The target is a DUF4136 domain-containing protein from Alphaproteobacteria.

Target sequence: MMRQGFKILLLLSALTVAACAKTFEADVARFHRLEQPAGKSITIMPIDPEKKGSLEFEQYASLVRAQLIDAGYRPTEDNADIRVELDWLVSDGREKIFSRPGYYGGYPYYGGSFYHPYGFRSGFGHGFGGHGFGGYGYGYGGYGGSDVYSVTVYSVRLTLAMLNPQDEVLFEGRADTTLSNTNLPEAMPYLVQAMFSEFPGESGKSQRVELELPKGEDIGY

Starting nanobody, numbered sequentially along the chain: AVQLQASGGGFVQPGGSLRLSCAASGFTIDIYVMGWFRQAPGKEREFVSYIQPLTGRTYYEDSVKGRFTISRDNSKNTVYLQMNSLRAEDTATYYCAAAGPLTNLRRPENAAYWGQGTQVTVSS

Modelled complex:
């Protein structure tokens, strides 16, 4: 605790409580031996030939192109000094299991009740049918067990490679995030921005990149 | 202790298929270039294929291109070589190898780790 920092922290803690903004988070790993861009030309291509020319690829490629322009590269359609390979993957969904107290932080009606205040649709409530379920009476509801629930999460991975005309890899990068939905077009701008955070970065360093989300935006975070 | 354990070799007729596995222990393959080499008796060890760690980009020796497919499964810490349309000239001991990021693993001297070989024999 710093004495002057504590006074500032008290003022700032009132602000931080009021400013609890959501962040987009991604894990970024990059390996590279890039030299200064020096206006070298780039072209962006899919790794998967079936994505060539697709509207989705062109939308995501435009995001990457903007970042490379800001980094000092020049896009071209022909005879590029550097070929940029772009791909992305979305996992099958997986369940992430949570428990929440039905006793003091639970539903009222649940938490409250319902018939007894915590209305019992908890994890195996219905595996009991009327036999165990109907026999519980007031008490088991009155203070309650835990509600078990799940959220489906998806892993999303963006990959980027930069190669010279001899197919030697000059840059290889990966950005990973987890989403609660598969609304990729809304998430991809942030995932690309994370890939290019302090680009090209120190080779071999993995980092968690955090980006502030606009108020009210829902990209599955 | 770093180990690469290759398996899946055997005897097969021409035109047949085999799938080789290379399980790593003592390190995770997540950031390594992984590859396969082969050596026939009396010949030098030759490049077969390698795969980059972050993007999954693959490279193949010309004579196996279109017949062999390298893949990796980081969750199982394992690299695979699917060998289809096998020919007598594919007969060799197959070795898996690992190298640091961005390594051009076409040359055996660029490998940092080697597995024990697994024998593949293609004969009628």
């Amino acid at each position: 605790m710093m004495r002057q920092g504590f006074k500032i922290l008290l003022l700032l803690s009132a602000l931080t409580v009021a400013a609890c903004a959501k962040t987009f988070e991604a894990d970024v790993a990059r390996f590279h031996r890039l030299e200064q861009p020096a206006g070298k030309s780039i072209t962006i291509m899919p790794i998967d030939p079936e994505k060539k020319g697709s509207l989705e690829f062109e939308q995501y490629a435009s995001l990457v192109r903007a970042q490379l322009i800001d980094a000092g590269y020049r896009p071209t359609e022909d005879n590029a000094d550097i070929r940029v390979e772009l791909d992305w993957l979305v996992s099958d969904g997986r369940e992430k299991i949570f428990s929440r107290p039905g006793y003091y932080g639970g539903y009222p009606y649940y938490g409250g009740s319902f018939y007894h205040p915590y209305g019992f649709r908890s994890g195996f409530g219905h595996g009991f049918g009327g036999h165990g379920f109907g026999g519980y009476g007031y008490g088991y509801g009155g203070y309650g067990g835990s509600d078990v629930y799940s959220v489906t999460v998806y892993s999303v991975r963006l990959t980027l490679a930069m190669l010279n005309p001899q197919d030697e890899v000059l840059f290889e990068g990966r950005a990973d995030t987890t989403l609660s939905n598969t609304n990729l077009p809304e998430a991809m701008p942030y995932l690309v921005q994370a890939m290019f955070s302090e680009f090209p970065g120190e080779s071999g360093k993995s980092q968690r990149v955090e980006l502030e989300l606009p108020k009210g935006e829902d990209i599955g975070y | 202790a770093v180990q690469l354990q290759a398996s899946g070799g055997g005897f097969v007729q021409p035109g047949g298929s085999l799938r080789l596995s290379c399980a790593a222990s003592g390190f995770t393959i997540d950031i390594y270039v992984m590859g396969w080499f082969r050596q026939a008796p009396g010949k030098e060890r030759e490049f077969v294929s390698y795969i980059q760690p972050l993007t999954g980009r693959t490279y193949y020796e010309d004579s196996v291109k279109g017949r062999f497919t390298i893949s990796r499964d980081n969750s199982k810490n394992t690299v695979y070589l699917q060998m289809n349309s096998l020919r007598a000239e594919d007969t060799a001991t197959y070795y898996c190898a690992a190298a640091g990021p961005l390594t051009n693993l076409r040359r055996p001297e660029n490998a940092a780790y080697w597995g024990q070989g697994t024998q593949v024999t293609v004969s009628s």

All structures and binding effects here come from computation, not from measurement.

## R107K

The binder's R107, in the CDR3 loop, makes no lasting contact with the target. Is R107K enhancing, neutral or detrimental for affinity?

Neutral, by prediction. Lysine makes no lasting contact either, so trading one positive side chain for another probably matters little here. The starting design remains the running best.

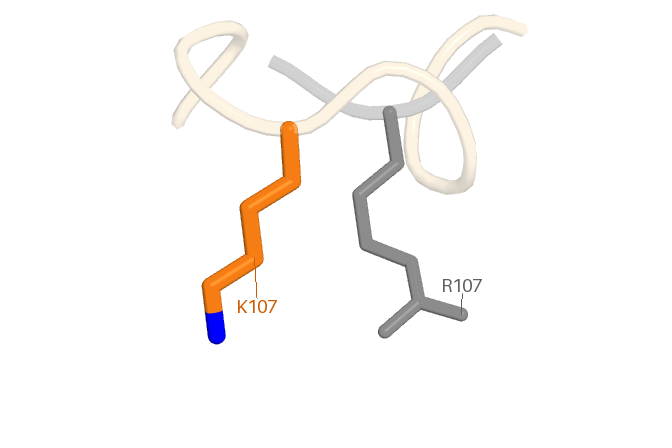
R107K, with no target residue near enough to draw; close-ups show the old side chain in gray, the new one in orange and target residues in blue. These views use one predicted model apiece and draw its polar contacts as dashes; the text counts only contacts that most of the models share.

## P53H

In CDR2, the binder's P53 rests against the target's E172. What does P53H do to affinity?

Predicted affinity falls sharply. The mutant cannot be placed on the target with confidence, so there are no new contacts to interpret. Proline's rigid ring may hold the loop in shape, or histidine may simply be too large.

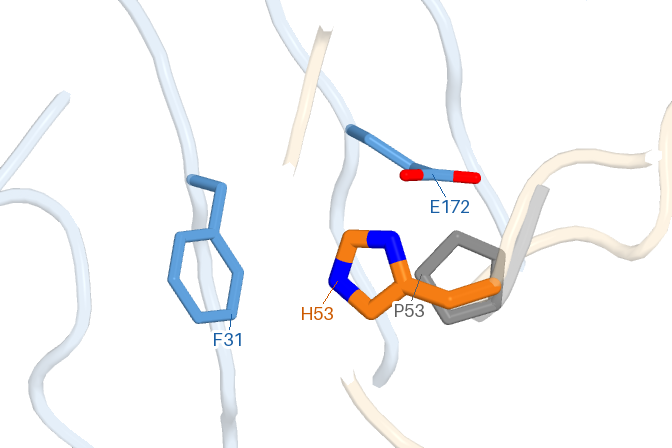
P53H, shown with the target's F31 and E172.

## Q52L

The binder's Q52, also in CDR2, only grazes the target's V169 and E172. Before I put Q52L on the order sheet, does it hurt binding?

No, it is predicted to help. Leucine packs against both of those residues. A nonpolar side chain plausibly suits valine and the carbon stem of glutamate better than a polar amide does. Q52L is carried forward in the new running best.

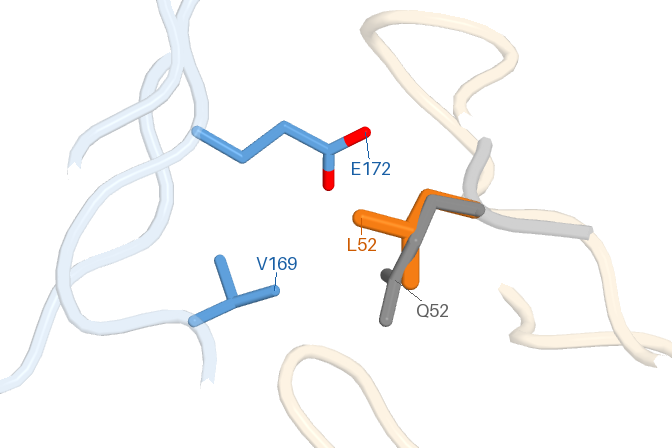
Q52L beside the target's V169 and E172.

## R57V

R57, in the binder's CDR2, forms salt bridges with the target's E85 and D167 and leans on E85 and L163, though it also lies near the target's positive R83. Is R57V an upgrade?

No, it is modelled as a large downgrade. Valine touches only the target's I47. Losing the salt bridges probably costs far more than is gained by ending any repulsion from R83.

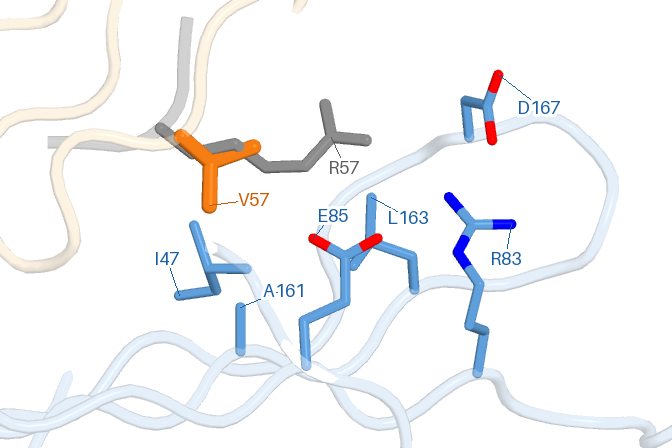
R57V among the target's I47, R83, E85, L163 and D167.

## I31T

In CDR1, the binder's I31 lies against the target's F31. How would you classify I31T: enhancing, neutral or detrimental?

Enhancing, in the prediction. Threonine meets the same ring, so the contacts do not explain the gain. Perhaps a smaller, more polar residue is more comfortable in a spot partly open to water. The running best now carries I31T+Q52L.

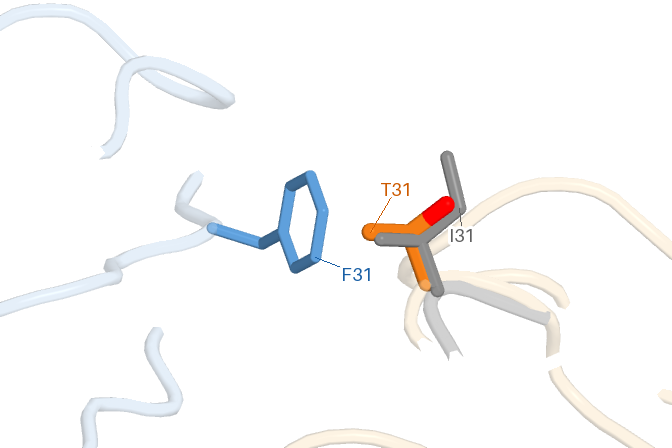
The binder's I31T next to the target's F31.

## L54H

The binder's L54, in CDR2, nestles among the target's A29, R30, F31, E172 and R174, with a backbone hydrogen bond to E172. How does affinity respond to L54H?

Computed affinity drops steeply, and no reliable bound arrangement emerges. The site likely needs leucine's nonpolar bulk and particular shape, which a flat, polar ring cannot supply.

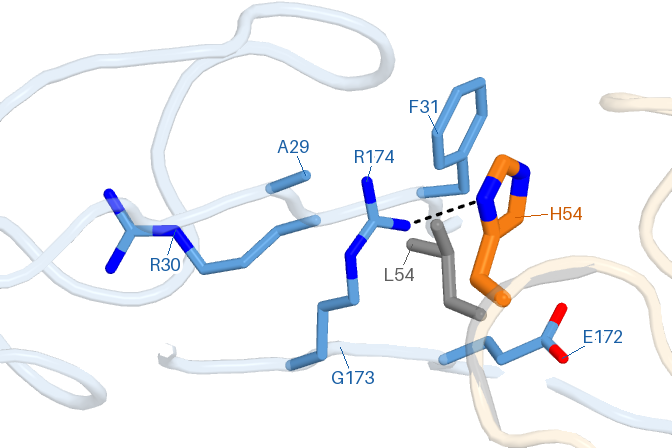
L54H with the target's A29, R30, F31, E172, G173 and R174.

## L54I

Consider a gentler mutation of the same leucine, which spans the target strands bearing F31 and E172. If I order L54I, should I expect binding to suffer?

Yes, predicted binding suffers badly. Isoleucine touches the target's F31, E172, G173 and R174 but misses A29 and R30, and the backbone bond to E172 is gone. The binder's Y59 also loses its hydrogen bond to the target's D167. Isoleucine matches leucine in size but branches closer to the backbone, so shape appears to matter as well as greasiness.

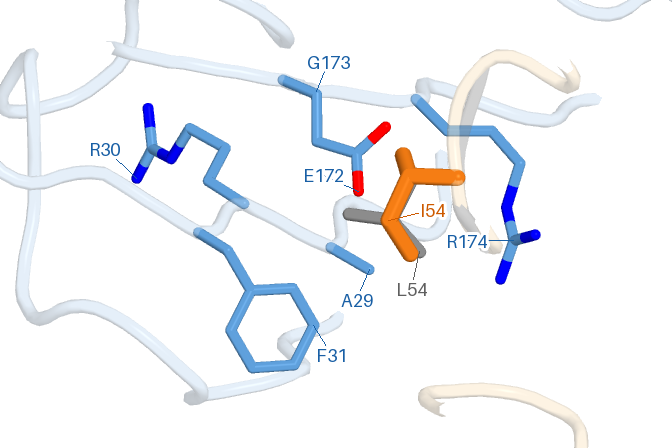
L54I amid the target's A29, R30, F31, E172, G173 and R174.

## L102D

In CDR3, the binder's L102 sits against the target's F31, H32, R33 and V169, and its backbone hydrogen-bonds to R33. Does L102D count as an upgrade?

No, the prediction is a severe downgrade. Aspartate keeps the contacts with H32 and R33 but lets go of F31 and V169. The binder shifts, forming hydrogen bonds to the target's R174 and E85 while losing the salt bridge to its D167. Even with an arginine nearby, a short, charged side chain seems unable to replace well-fitted hydrophobic packing.

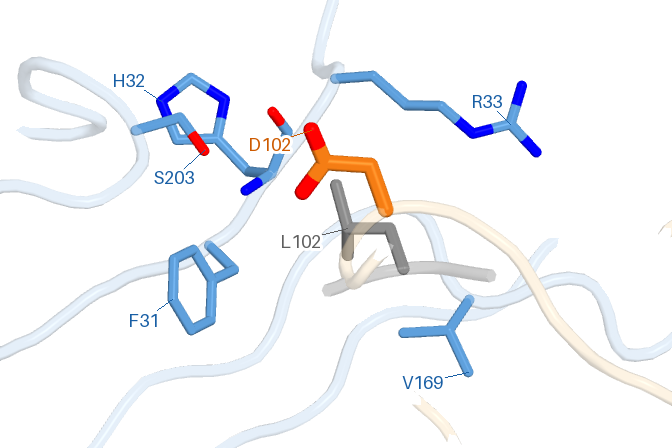
L102D with the target's F31, H32, R33 and V169.

## T55H

The binder's T55, in CDR2, touches the target's T159 and E172 and hydrogen-bonds to E172 through both backbone and side chain. Is the effect of T55H enhancing, neutral or detrimental?

Detrimental, as computed. Histidine reaches the target's I47, T159, L160 and A161 and hydrogen-bonds to the backbone of its E85. The backbone bond to E172 survives, but the side-chain bond does not. Broader contact apparently fails to make up for threonine's hydroxyl pairing with that carboxylate.

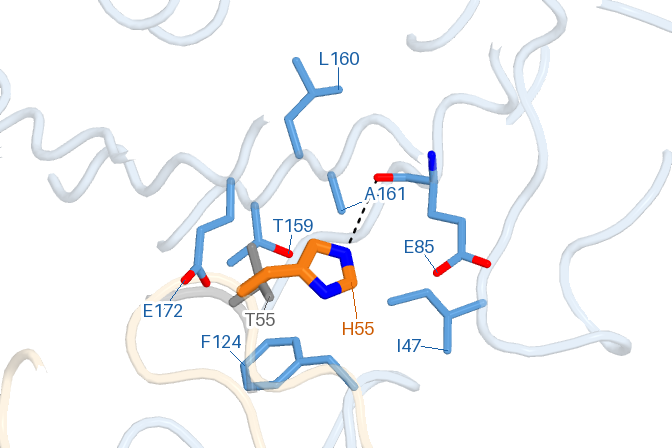
T55H, with the old binder laid onto the new pose, near the target's I47, E85, T159, L160, A161 and E172.

## P101A

P101, in the binder's CDR3, presses on the target's F31. How do you rate the effect of P101A on affinity?

Affinity is predicted to decrease. Alanine still touches F31, but the target's D167 loses its salt bridge with the binder's R57 and its hydrogen bond with the binder's Y59. Proline's stiffness may help seat the whole binder, which would explain effects as far away as CDR2.

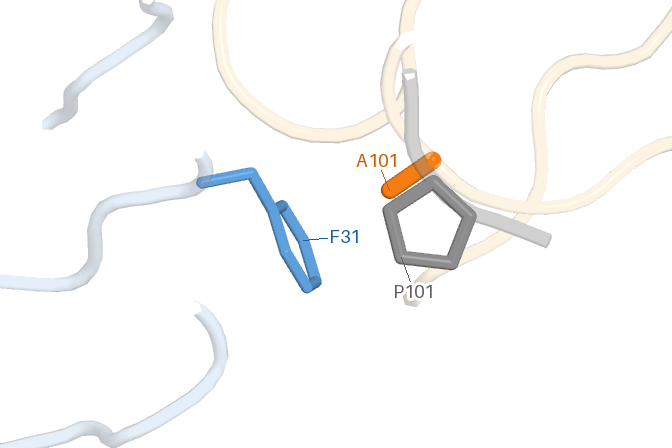
P101A beside the target's F31.

## L54S

Return to the binder's L54, tucked against the target's A29, R30, F31, E172 and R174. Before L54S goes on the order sheet, does it harm binding?

Yes, modelled binding is much worse, and the mutant finds no convincing position on the target. Small, polar serine probably leaves leucine's space unfilled. Together with histidine and isoleucine, it suggests a site that demands a close nonpolar fit.

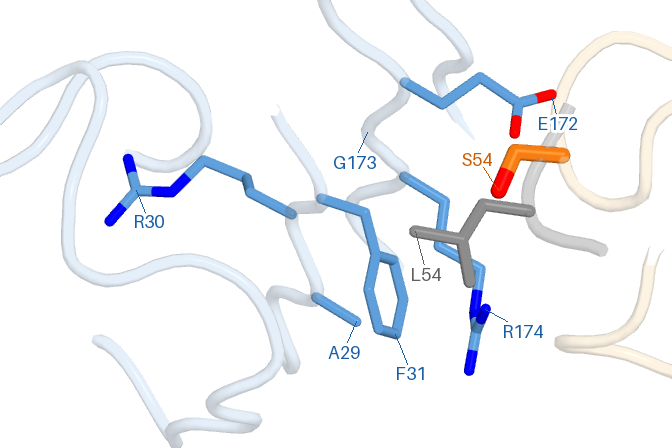
L54S, shown with the target's A29, R30, F31, E172, G173 and R174.

## L102F

The binder's L102 contacts the target's H32 and R33 along with the hydrophobic F31 and V169. Is the aromatic ring of L102F an upgrade?

No, it is a major downgrade in predicted binding. Phenylalanine retains F31, H32 and R33 but loses V169 and the backbone bond to R33. The bond from the binder's Y59 to the target's D167 disappears too. Aspartate also gives up V169, so leucine may have just the size and shape to bridge this patch.

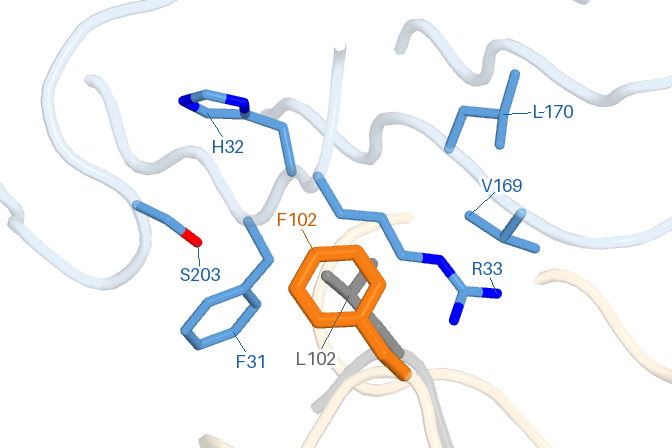
L102F among the target's F31, H32, R33, V169 and L170.

## L52P

In the running best, L52 of CDR2 packs against the target's V169 and E172. What happens to affinity with L52P?

It is computed to fall a long way. Proline leaves V169 and only brushes E172. Other contacts rearrange: the binder's P53 gains a backbone bond to the target's R174, while the binder's R57 parts from the target's L163 and D167. Proline lacks the reach of leucine or glutamine, and its constrained backbone may distort the loop.

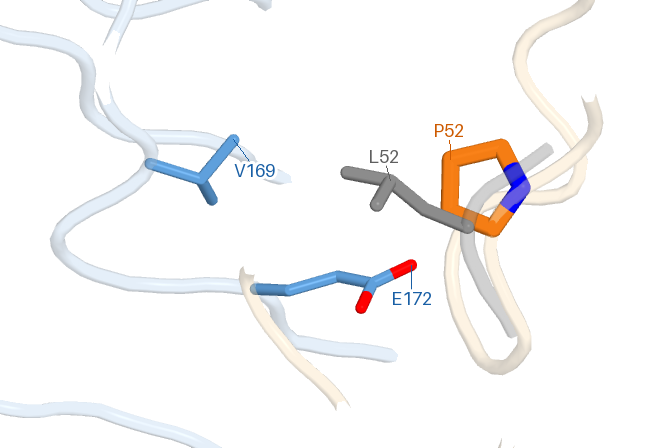
L52P next to the target's V169 and E172.

## Y59W

The binder's Y59, in CDR2, hydrogen-bonds to the backbone of the target's D167. Would you call Y59W enhancing, neutral or detrimental?

The predicted effect is enhancing. Tryptophan hydrogen-bonds to D167 and also settles onto the target's L163 and V169. In exchange, the binder's R57 gives up L163 and its salt bridge with D167, and the binder's L102 loses its backbone bond to the target's R33. Covering hydrophobic surface with the larger ring probably outweighs those losses. Y59W joins the running best.

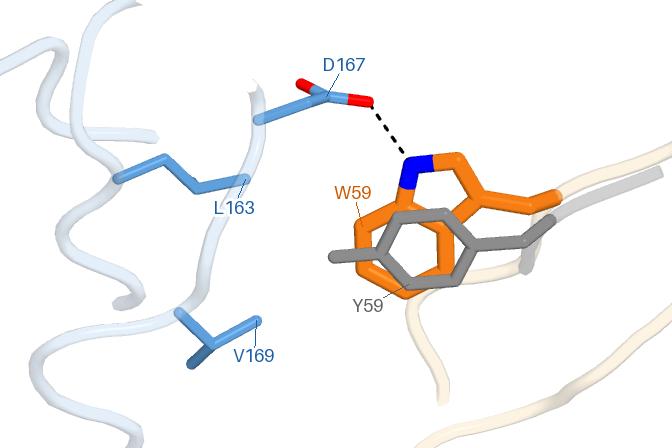
Y59W with the target's L163, D167 and V169.

## T55N

The binder's T55 lies against the target's T159 and holds its E172 by backbone and side-chain hydrogen bonds. Asparagine can form hydrogen bonds too, so if I order T55N, does it hurt binding?

Yes, binding is expected to suffer greatly. Asparagine keeps T159 and the backbone bond, but its side chain neither packs against E172 nor bonds to it. As with histidine, the likely cost is the loss of a precisely placed hydroxyl, here without any added contacts to soften it.

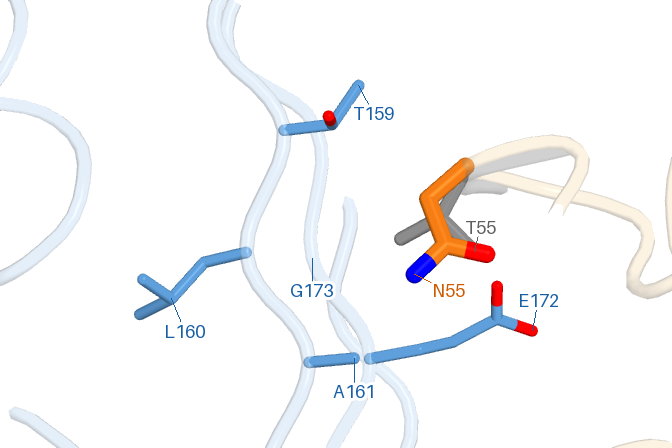
T55N near the target's T159, L160, A161, E172 and G173.

## What does this target want?

The best design of the series is I31T+Q52L+Y59W, which is predicted to bind far better than the starting nanobody.

Its sequence: AVQLQASGGGFVQPGGSLRLSCAASGFTIDTYVMGWFRQAPGKEREFVSYILPLTGRTWYEDSVKGRFTISRDNSKNTVYLQMNSLRAEDTATYYCAAAGPLTNLRRPENAAYWGQGTQVTVSS

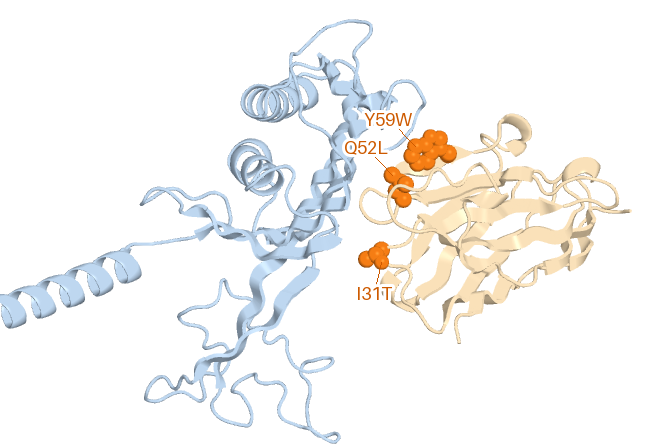
The whole final complex, with the target in pale blue, the binder in pale orange and the side chains of I31T+Q52L+Y59W as orange spheres.

The predictions favor an interface carried mainly by CDR2, with closely fitted nonpolar side chains against the target's strands. Leucine is preferred at binder position 54, between the target's F31 and E172, and at position 102 in CDR3, between the target's F31 and V169. The binder's L52 and W59 add packing around V169, while at binder position 31 threonine does better than isoleucine.

They also favor specific polar partners: the hydroxyl of the binder's T55 for the target's E172, and the positive charge of the binder's R57 for the target's E85. The binder's P53 and P101 are worth keeping, possibly because they shape the loops, whereas position 107 accepts arginine or lysine alike.

What should a designer avoid? The predictions argue against polar or charged replacements for the binder's L54 and L102, proline at position 52, and trading R57 for a short nonpolar residue. Even mutations that look conservative, such as L54I, L102F and T55N, carry large predicted costs, which suggests that this surface asks for a matching shape as well as matching chemistry.